Mutating a minibinder against YedF

The target is the bacterial sulfurtransferase-like selenium metabolism protein YedF.

Target sequence: MTFLYLNSDRIGQGDAELGRTLLLLFLQKLVASEVRVDFVACLNGAALLTTEDGPALDSLRALEARGATVTTCGTCLDRLQRRDALRLGAVGGMQQTVELFAAAERIIAPC

Starting binder: QSHHYSHRQQRKDRREAKRLVRETLKMAERQGKPEAAYAKIEEYGRKAAETRSGRRLRRLIAVIKILYEQFKAQQ

Backbone model:
């Protein structure tokens, strides 16, 4: 099982605009690859990726169409007031996230 | 001792994996999940049936259970 863990809308803590661009590129290259993703968890700033139209959401939709289960942290959605904006997948939680880390054979964590 | 796994425990674990796969597939059908999701659930079930490793079998059960609980929460 391959687990894609996303905890931000950007790669790294450096230049924010560059970090967002790099994350979009990472997701696009991941979709273009043969790498299989079984689960995606979106926490914190990554909750923006499943609640707004754009290239990140398009990439996550492509992963879901290939069999990935996509979840977004419910606490994060509530804090950001975006629960009604969720456009892909289901609401997830921290207990599930810990279980995914424990069960994964491979963890992909660009952020 | 924590390292001892009986043949009885392995059979129980295989039955649990089969039950979870069946229930998860039913939920996937009711929810209209894409065909790739069915293929993933079936693959985990097949791997659970084939593995000789008790450690790997329990890991596969954990993965199937995560899927089951996520689909159940969407009802």
């Amino acid at each position: 099982m391959t687990f894609l863990y996303l905890n931000s809308d950007r790669i790294g803590q450096g230049d924010a605009e560059l970090g967002r661009t790099l994350l979009l590129l990472f997701l696009q290259k991941l979709v273009a690859s043969e790498v299989r993703v079984d689960f995606v968890a979106c926490l914190n700033g990554a909750a923006l990726l499943t609640t707004e139209d754009g290239p990140a959401l398009d990439s996550l939709r492509a992963l879901e169409a290939r069999g990935a289960t996509v979840t977004t942290c419910g606490t994060c959605l509530d804090r950001l007031q975006r629960r009604d904006a969720l456009r892909l997948g289901a609401v997830g939680g921290m207990q599930q996230t810990v279980e995914l880390f424990a069960a994964a054979e491979r963890i992909i964590a660009p952020c | 001792q924590s390292h001892h796994y009986s043949h009885r425990q392995q059979r129980k674990d295989r039955r649990e994996a089969k039950r979870l796969v069946r229930e998860t597939l039913k939920m996937a059908e009711r929810q209209g999940k894409p065909e790739a999701a069915y293929a993933k659930i079936e693959e985990y079930g097949r791997k659970a049936a084939e593995t000789r490793s008790g450690r790997r079998l329990r890991r596969l059960i954990a993965v199937i259970k995560i899927l089951y609980e996520q689909f159940k929460a969407q009802q």

All structures and binding effects here are computed predictions that experiments would have to confirm.

Q: The first mutant changes binder alanine 36 to histidine, tyrosine 44 to lysine, arginine 59 to tyrosine and isoleucine 66 to histidine. On the target, Ala36 touches Arg66, Tyr44 hydrogen-bonds to Asp38, Arg59 grazes Ala103 and Glu105, and Ile66 rests against Phe39, Glu99 and Leu100. What happens?

A: It is predicted to bind far worse, so the start remains the running best. No reliable pose emerges. Losing Ile66's hydrophobic packing may contribute, but no mutation can be singled out.

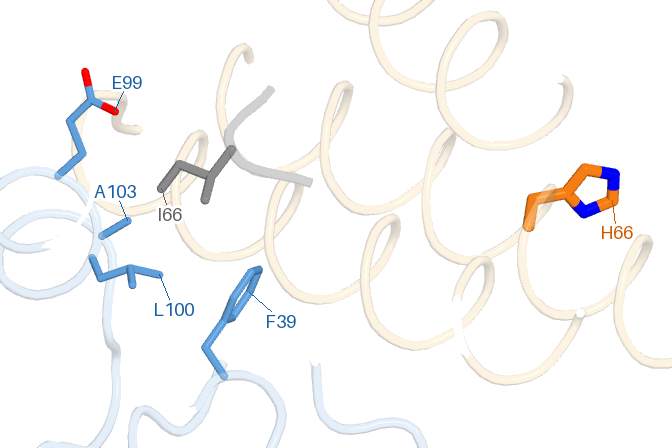
Isoleucine 66 (gray) to histidine (orange), overlaid on the earlier pose, with target Phe39, Glu99 and Leu100 (blue). Throughout, dashed lines are the polar contacts of just the one model drawn; a bond that most other predictions lack is treated as absent in the text.

Q: Binder Gln70 lies against target Thr71. What does glutamine 70 to aspartate do?

A: The mutation is predicted to be deleterious. The binder's placement becomes uncertain; perhaps a shorter, charged side chain suits this target strand poorly.

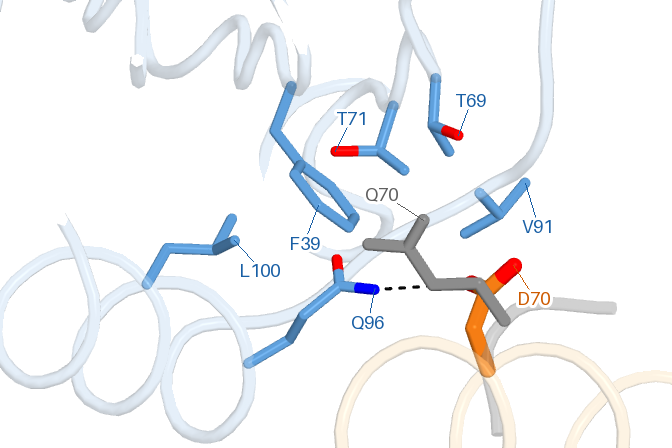
Glutamine 70 to aspartate, with target Phe39, Thr69 and Thr71.

Q: What about lysine 40 to asparagine, valine 63 to aspartate, isoleucine 66 to valine and glutamine 74 to isoleucine? Binder Lys40 hydrogen-bonds to target Thr69 and the backbone of Asp38 and Gly67. Val63 touches target Met1 and Phe39, Ile66 the patch around Leu100, and Gln74 target Ala90.

A: Predicted binding is far worse, with no dependable pose. Putting a charge against hydrophobic Met1 and Phe39 is one plausible cause among several.

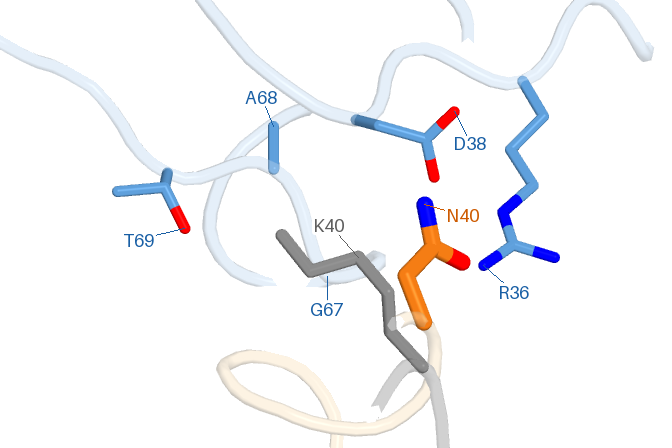
Lysine 40 to asparagine, overlaid on the earlier pose, with target Asp38, Gly67 and Thr69.

Q: Ala36, in the binder's second helix, sits against target Arg66. How does alanine 36 to glutamine fare?

A: This mutant is predicted to bind worse. It cannot be placed confidently, so a preference for a small residue here is only an inference.

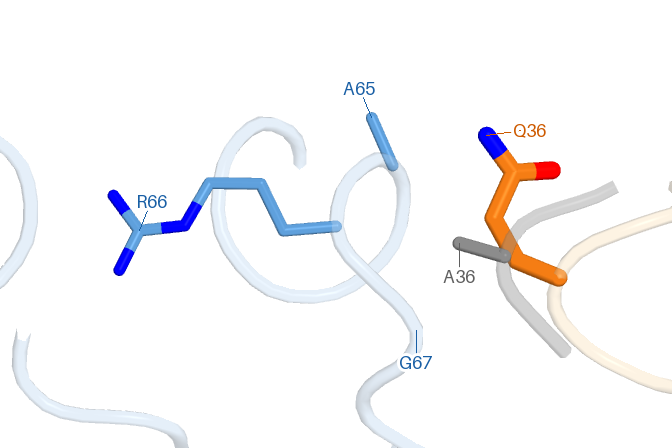
Alanine 36 to glutamine, with target Ala65, Arg66 and Gly67.

Q: Lys40, in the same helix, hydrogen-bonds to target Asp38, Gly67 and Thr69. What follows from lysine 40 to arginine?

A: It is predicted to bind far better and becomes the running best. Arg40 forms a salt bridge with target Asp38, hydrogen-bonds to the backbone of Val37 and Arg66, and lies against Arg36 and Gly67. Its broad guanidinium group can engage several partners, apparently outweighing the like charge of Arg36. Binder Pro34 also gains contact with target Ala65, and Gln70 with target Thr69.

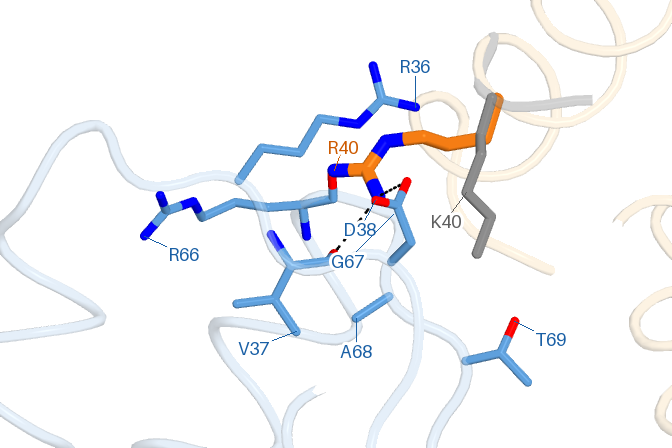
Lysine 40 to arginine, with target Arg36, Val37, Asp38 and Arg66.

Q: Binder Tyr44 hydrogen-bonds to target Asp38. What is the effect of tyrosine 44 to arginine?

A: The change is predicted to be strongly deleterious, leaving no trustworthy pose. Although arginine could pair with Asp38, it may crowd positive charge near binder Arg40 and target Arg36.

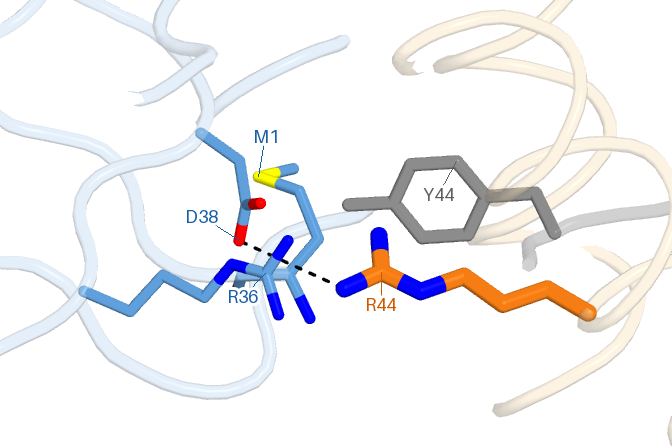
Tyrosine 44 to arginine, with target Met1, Arg36 and Asp38.

Q: Binder Ala36 still touches target Arg66. How does alanine 36 to tyrosine compare?

A: Worse binding is predicted. The ring meets target Glu64, Ala65 and Gly67 instead, the recently gained Pro34 and Gln70 contacts disappear, and binder Lys47 approaches the like-charged target Arg36. As with glutamine, extra bulk may disturb the fit.

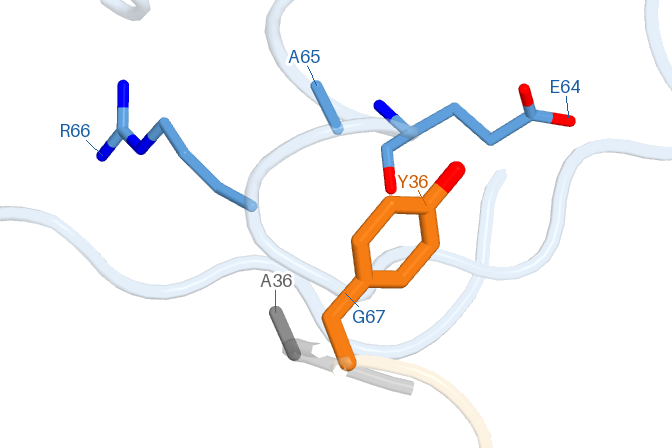
Alanine 36 to tyrosine, with target Glu64, Ala65, Arg66 and Gly67.

Q: A mutant combines arginine 40 to tyrosine, tyrosine 44 to phenylalanine, arginine 59 to glutamate and phenylalanine 71 to valine. Binder Arg40 and Tyr44 engage target Asp38, while Arg59 skims target Ala103 and Glu105, and Phe71 target Thr69. What results?

A: It is predicted to bind far worse, and its position is unresolved. Losing Arg40's polar network is a likely contributor, though not isolated here.

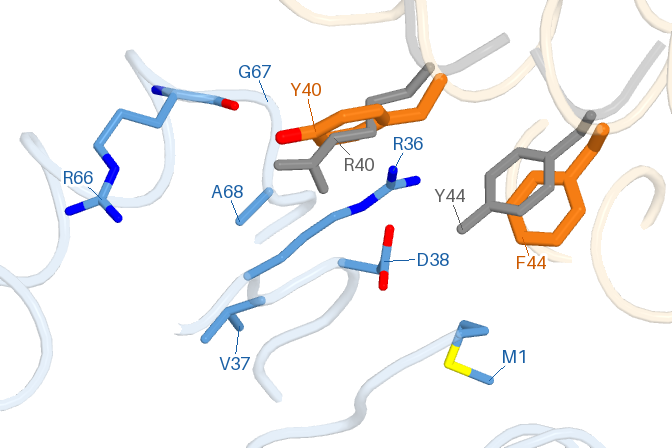
Arginine 40 to tyrosine and tyrosine 44 to phenylalanine, overlaid on the earlier pose, with target Met1, Arg36 and Asp38.

Q: Ala37, in the binder's second helix, only brushes target Gly67. What does alanine 37 to valine do?

A: The mutation is predicted to be beneficial and joins the running best. Valine settles against Gly67, probably filling space beside a residue with no side chain. Binder Pro34, Arg40 and Tyr44 gain packing against target Glu64, Asp38 and Met1, respectively, while Gln70 leaves target Gln96.

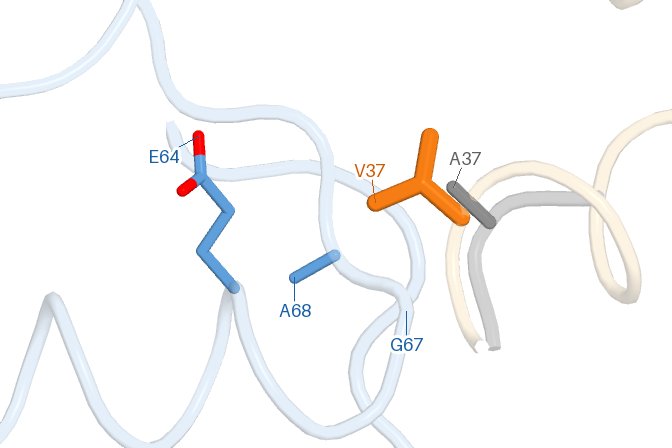
Alanine 37 to valine, with target Glu64, Gly67 and Ala68.

Q: Consider methionine 27 to leucine, tyrosine 44 to phenylalanine, alanine 62 to lysine and valine 63 to isoleucine. Binder Met27 has no lasting target contact, Tyr44 meets target Met1 and Asp38, Ala62 grazes target Ala103, and Val63 touches target Met1 and Phe39. How does the combination fare?

A: It is predicted to bind better, and all four mutations carry forward. Phe44 lies against Met1 and Asp38 without the hydrogen bond, Ile63 keeps valine's partners, and Leu27 and Lys62 make no persistent contact. Binder Val37, Gln70 and Gln74 reach target Glu64, Phe39 and Gly89, respectively, while Arg40 loses packing against Asp38 but keeps the salt bridge. Better hydrophobic fit around Met1 is plausible, but credit cannot be divided.

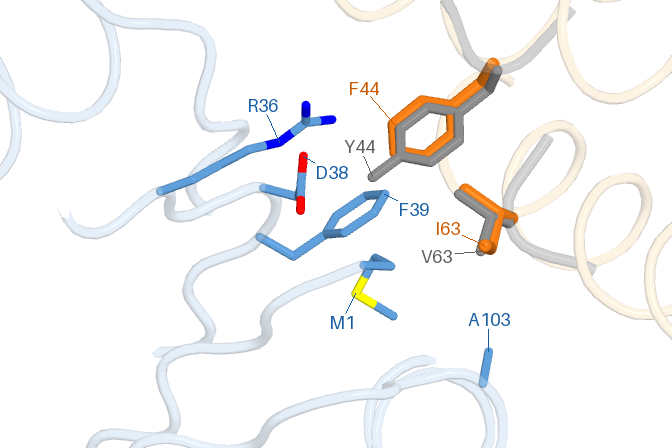
Tyrosine 44 to phenylalanine and valine 63 to isoleucine, with target Met1, Asp38 and Phe39.

Q: Leu67, in the binder's third helix, rests on target Phe39. What about leucine 67 to alanine?

A: This mutant is predicted to bind worse. Alanine still touches Phe39 but presumably covers less of the ring. Binder Val37 loses target Glu64, Phe71 gains target Thr69, and Arg59 trades packing for a backbone hydrogen bond at target Ala103.

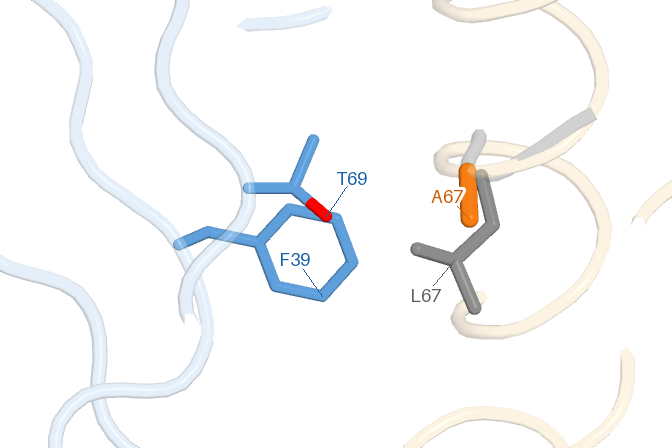
Leucine 67 to alanine, with target Phe39 and Thr69.

Q: Binder Val37 fits against target Glu64 and Gly67. What does valine 37 to asparagine bring?

A: It is predicted to be strongly deleterious. Asn37 only skims the surface, and binder Pro34 loses contact with Glu64. The site seems to prefer valine's nonpolar bulk to either a polar amide or the smaller alanine.

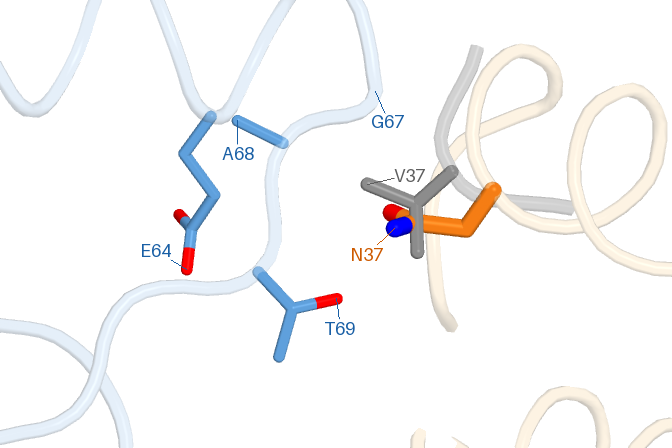
Valine 37 to asparagine, with target Glu64, Gly67, Ala68 and Thr69.

Q: Take arginine 40 to tyrosine, phenylalanine 44 to tryptophan, glutamate 69 to phenylalanine and glutamine 74 to methionine. On the target, Arg40 pairs with Asp38, Phe44 touches Met1 and Asp38, Glu69 lies near like-charged Glu99, and Gln74 meets Gly89 and Ala90. What happens?

A: Far worse binding is predicted, without a credible pose. Any relief of repulsion at Glu99 appears outweighed, possibly by the loss of Arg40.

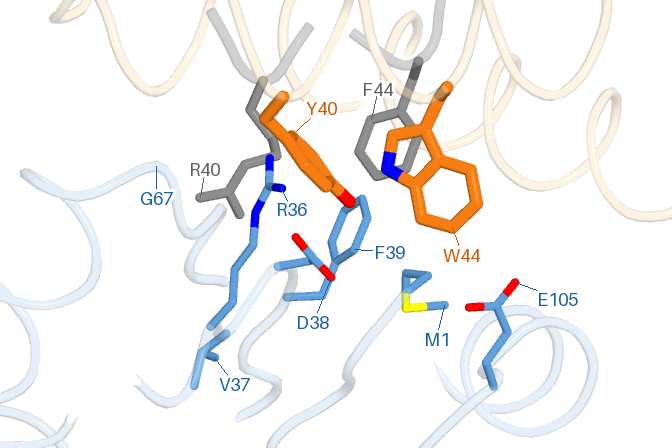
Arginine 40 to tyrosine and phenylalanine 44 to tryptophan, with target Met1, Arg36 and Asp38.

Q: Binder Arg40 engages target Asp38 and the backbone of Val37 and Arg66. What does arginine 40 to isoleucine do alone?

A: The mutant is predicted to bind far worse and has no settled pose. Isoleucine's side chain offers neither charge nor hydrogen bonds, which suggests that those interactions anchor the interface.

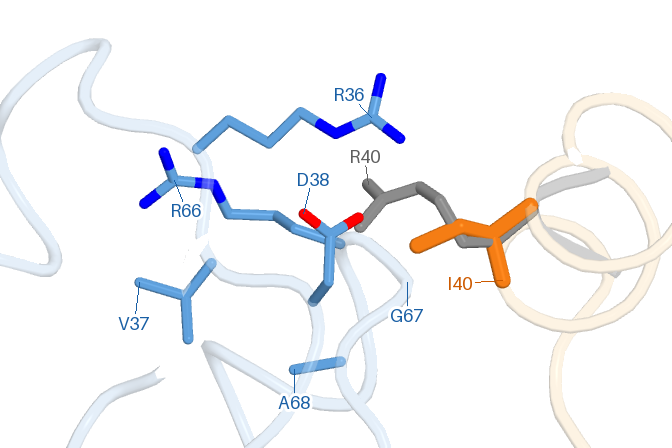
Arginine 40 to isoleucine, overlaid on the earlier pose, with target Val37, Asp38 and Arg66.

Q: Lys33, in a binder loop, forms a salt bridge with target Glu64. How does lysine 33 to tyrosine fare?

A: This mutation is predicted to be strongly deleterious. Tyrosine touches Glu64 but cannot pair with its charge. Binder Val37, Arg59 and Gln70 lose packing against target Glu64, Ala103 and Thr69, respectively, although Arg59 gains some against Glu105. The salt bridge may help position the whole binder.

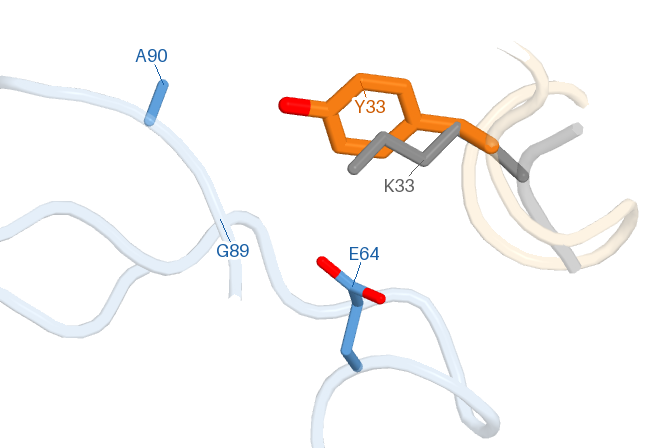
Lysine 33 to tyrosine, with target Glu64, Gly89 and Ala90.

Q: What follows from arginine 40 to tyrosine, phenylalanine 44 to isoleucine, isoleucine 63 to valine and alanine 73 to valine? Binder Arg40 and Phe44 meet target Asp38, Phe44 and Ile63 share target Met1, and Ala73 brushes target Ala90 and Val91.

A: Predicted binding is far worse, with the placement uncertain. Removing Arg40 could be enough, and smaller side chains around Met1 may add to the cost.

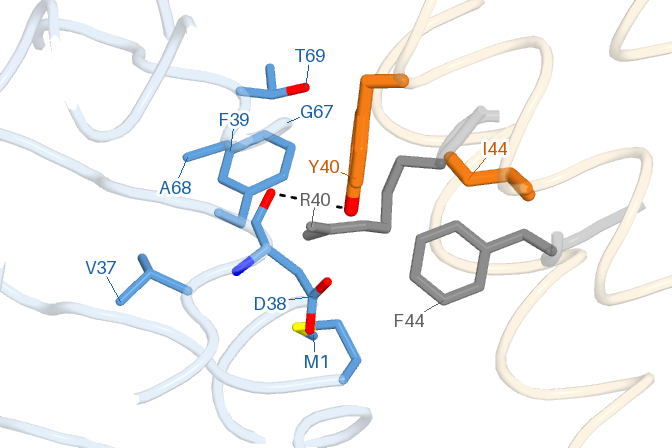
Arginine 40 to tyrosine and phenylalanine 44 to isoleucine, with target Met1, Asp38 and Phe39.

Q: A mutant carries alanine 36 to aspartate, phenylalanine 44 to asparagine, arginine 59 to serine and glutamine 70 to histidine. On the target, Ala36 touches Arg66, Phe44 meets Met1 and Asp38, Arg59 touches Ala103 and pairs with Glu105, and Gln70 spans Phe39, Thr69 and Thr71. What results?

A: It is predicted to bind far worse. No reliable pose is available to explain why, but keeping Arg40 is evidently insufficient.

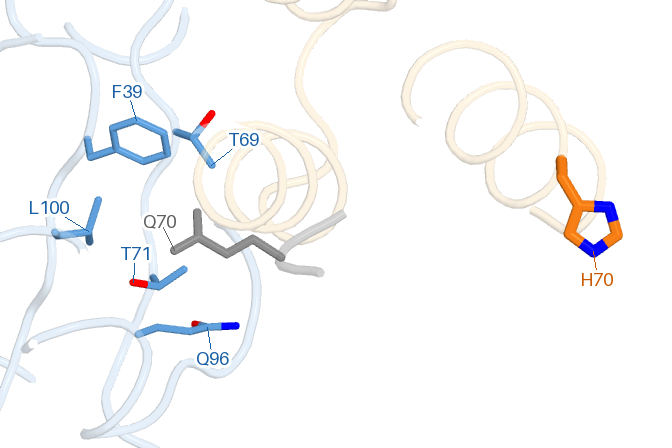
Glutamine 70 to histidine, overlaid on the earlier pose, with target Phe39, Thr69 and Thr71.

The overall best design carries Leu27, Val37, Arg40, Phe44, Lys62 and Ile63, and is predicted to bind far better than the start.

Final binder: QSHHYSHRQQRKDRREAKRLVRETLKLAERQGKPEAVYARIEEFGRKAAETRSGRRLRRLIKIIKILYEQFKAQQ

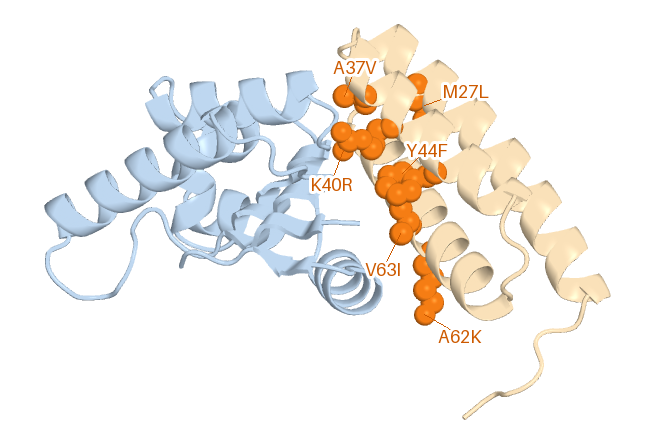
The final complex, with the target pale blue, the binder pale orange and the mutated side chains as orange spheres.

The predictions favor arginine at binder position 40 to engage target Asp38 and nearby backbone, lysine at 33 to pair with target Glu64, small alanine at 36, and nonpolar valine at 37 against target Gly67. They also favor hydrophobic cover for target Met1, Phe39 and Leu100 from binder Phe44, Ile63, Ile66 and Leu67, with the most direct evidence for Leu67, and glutamine over aspartate at 70. They argue against removing the charges at 33 and 40, enlarging 36, making 37 polar, placing positive charge at 44 or shrinking 67.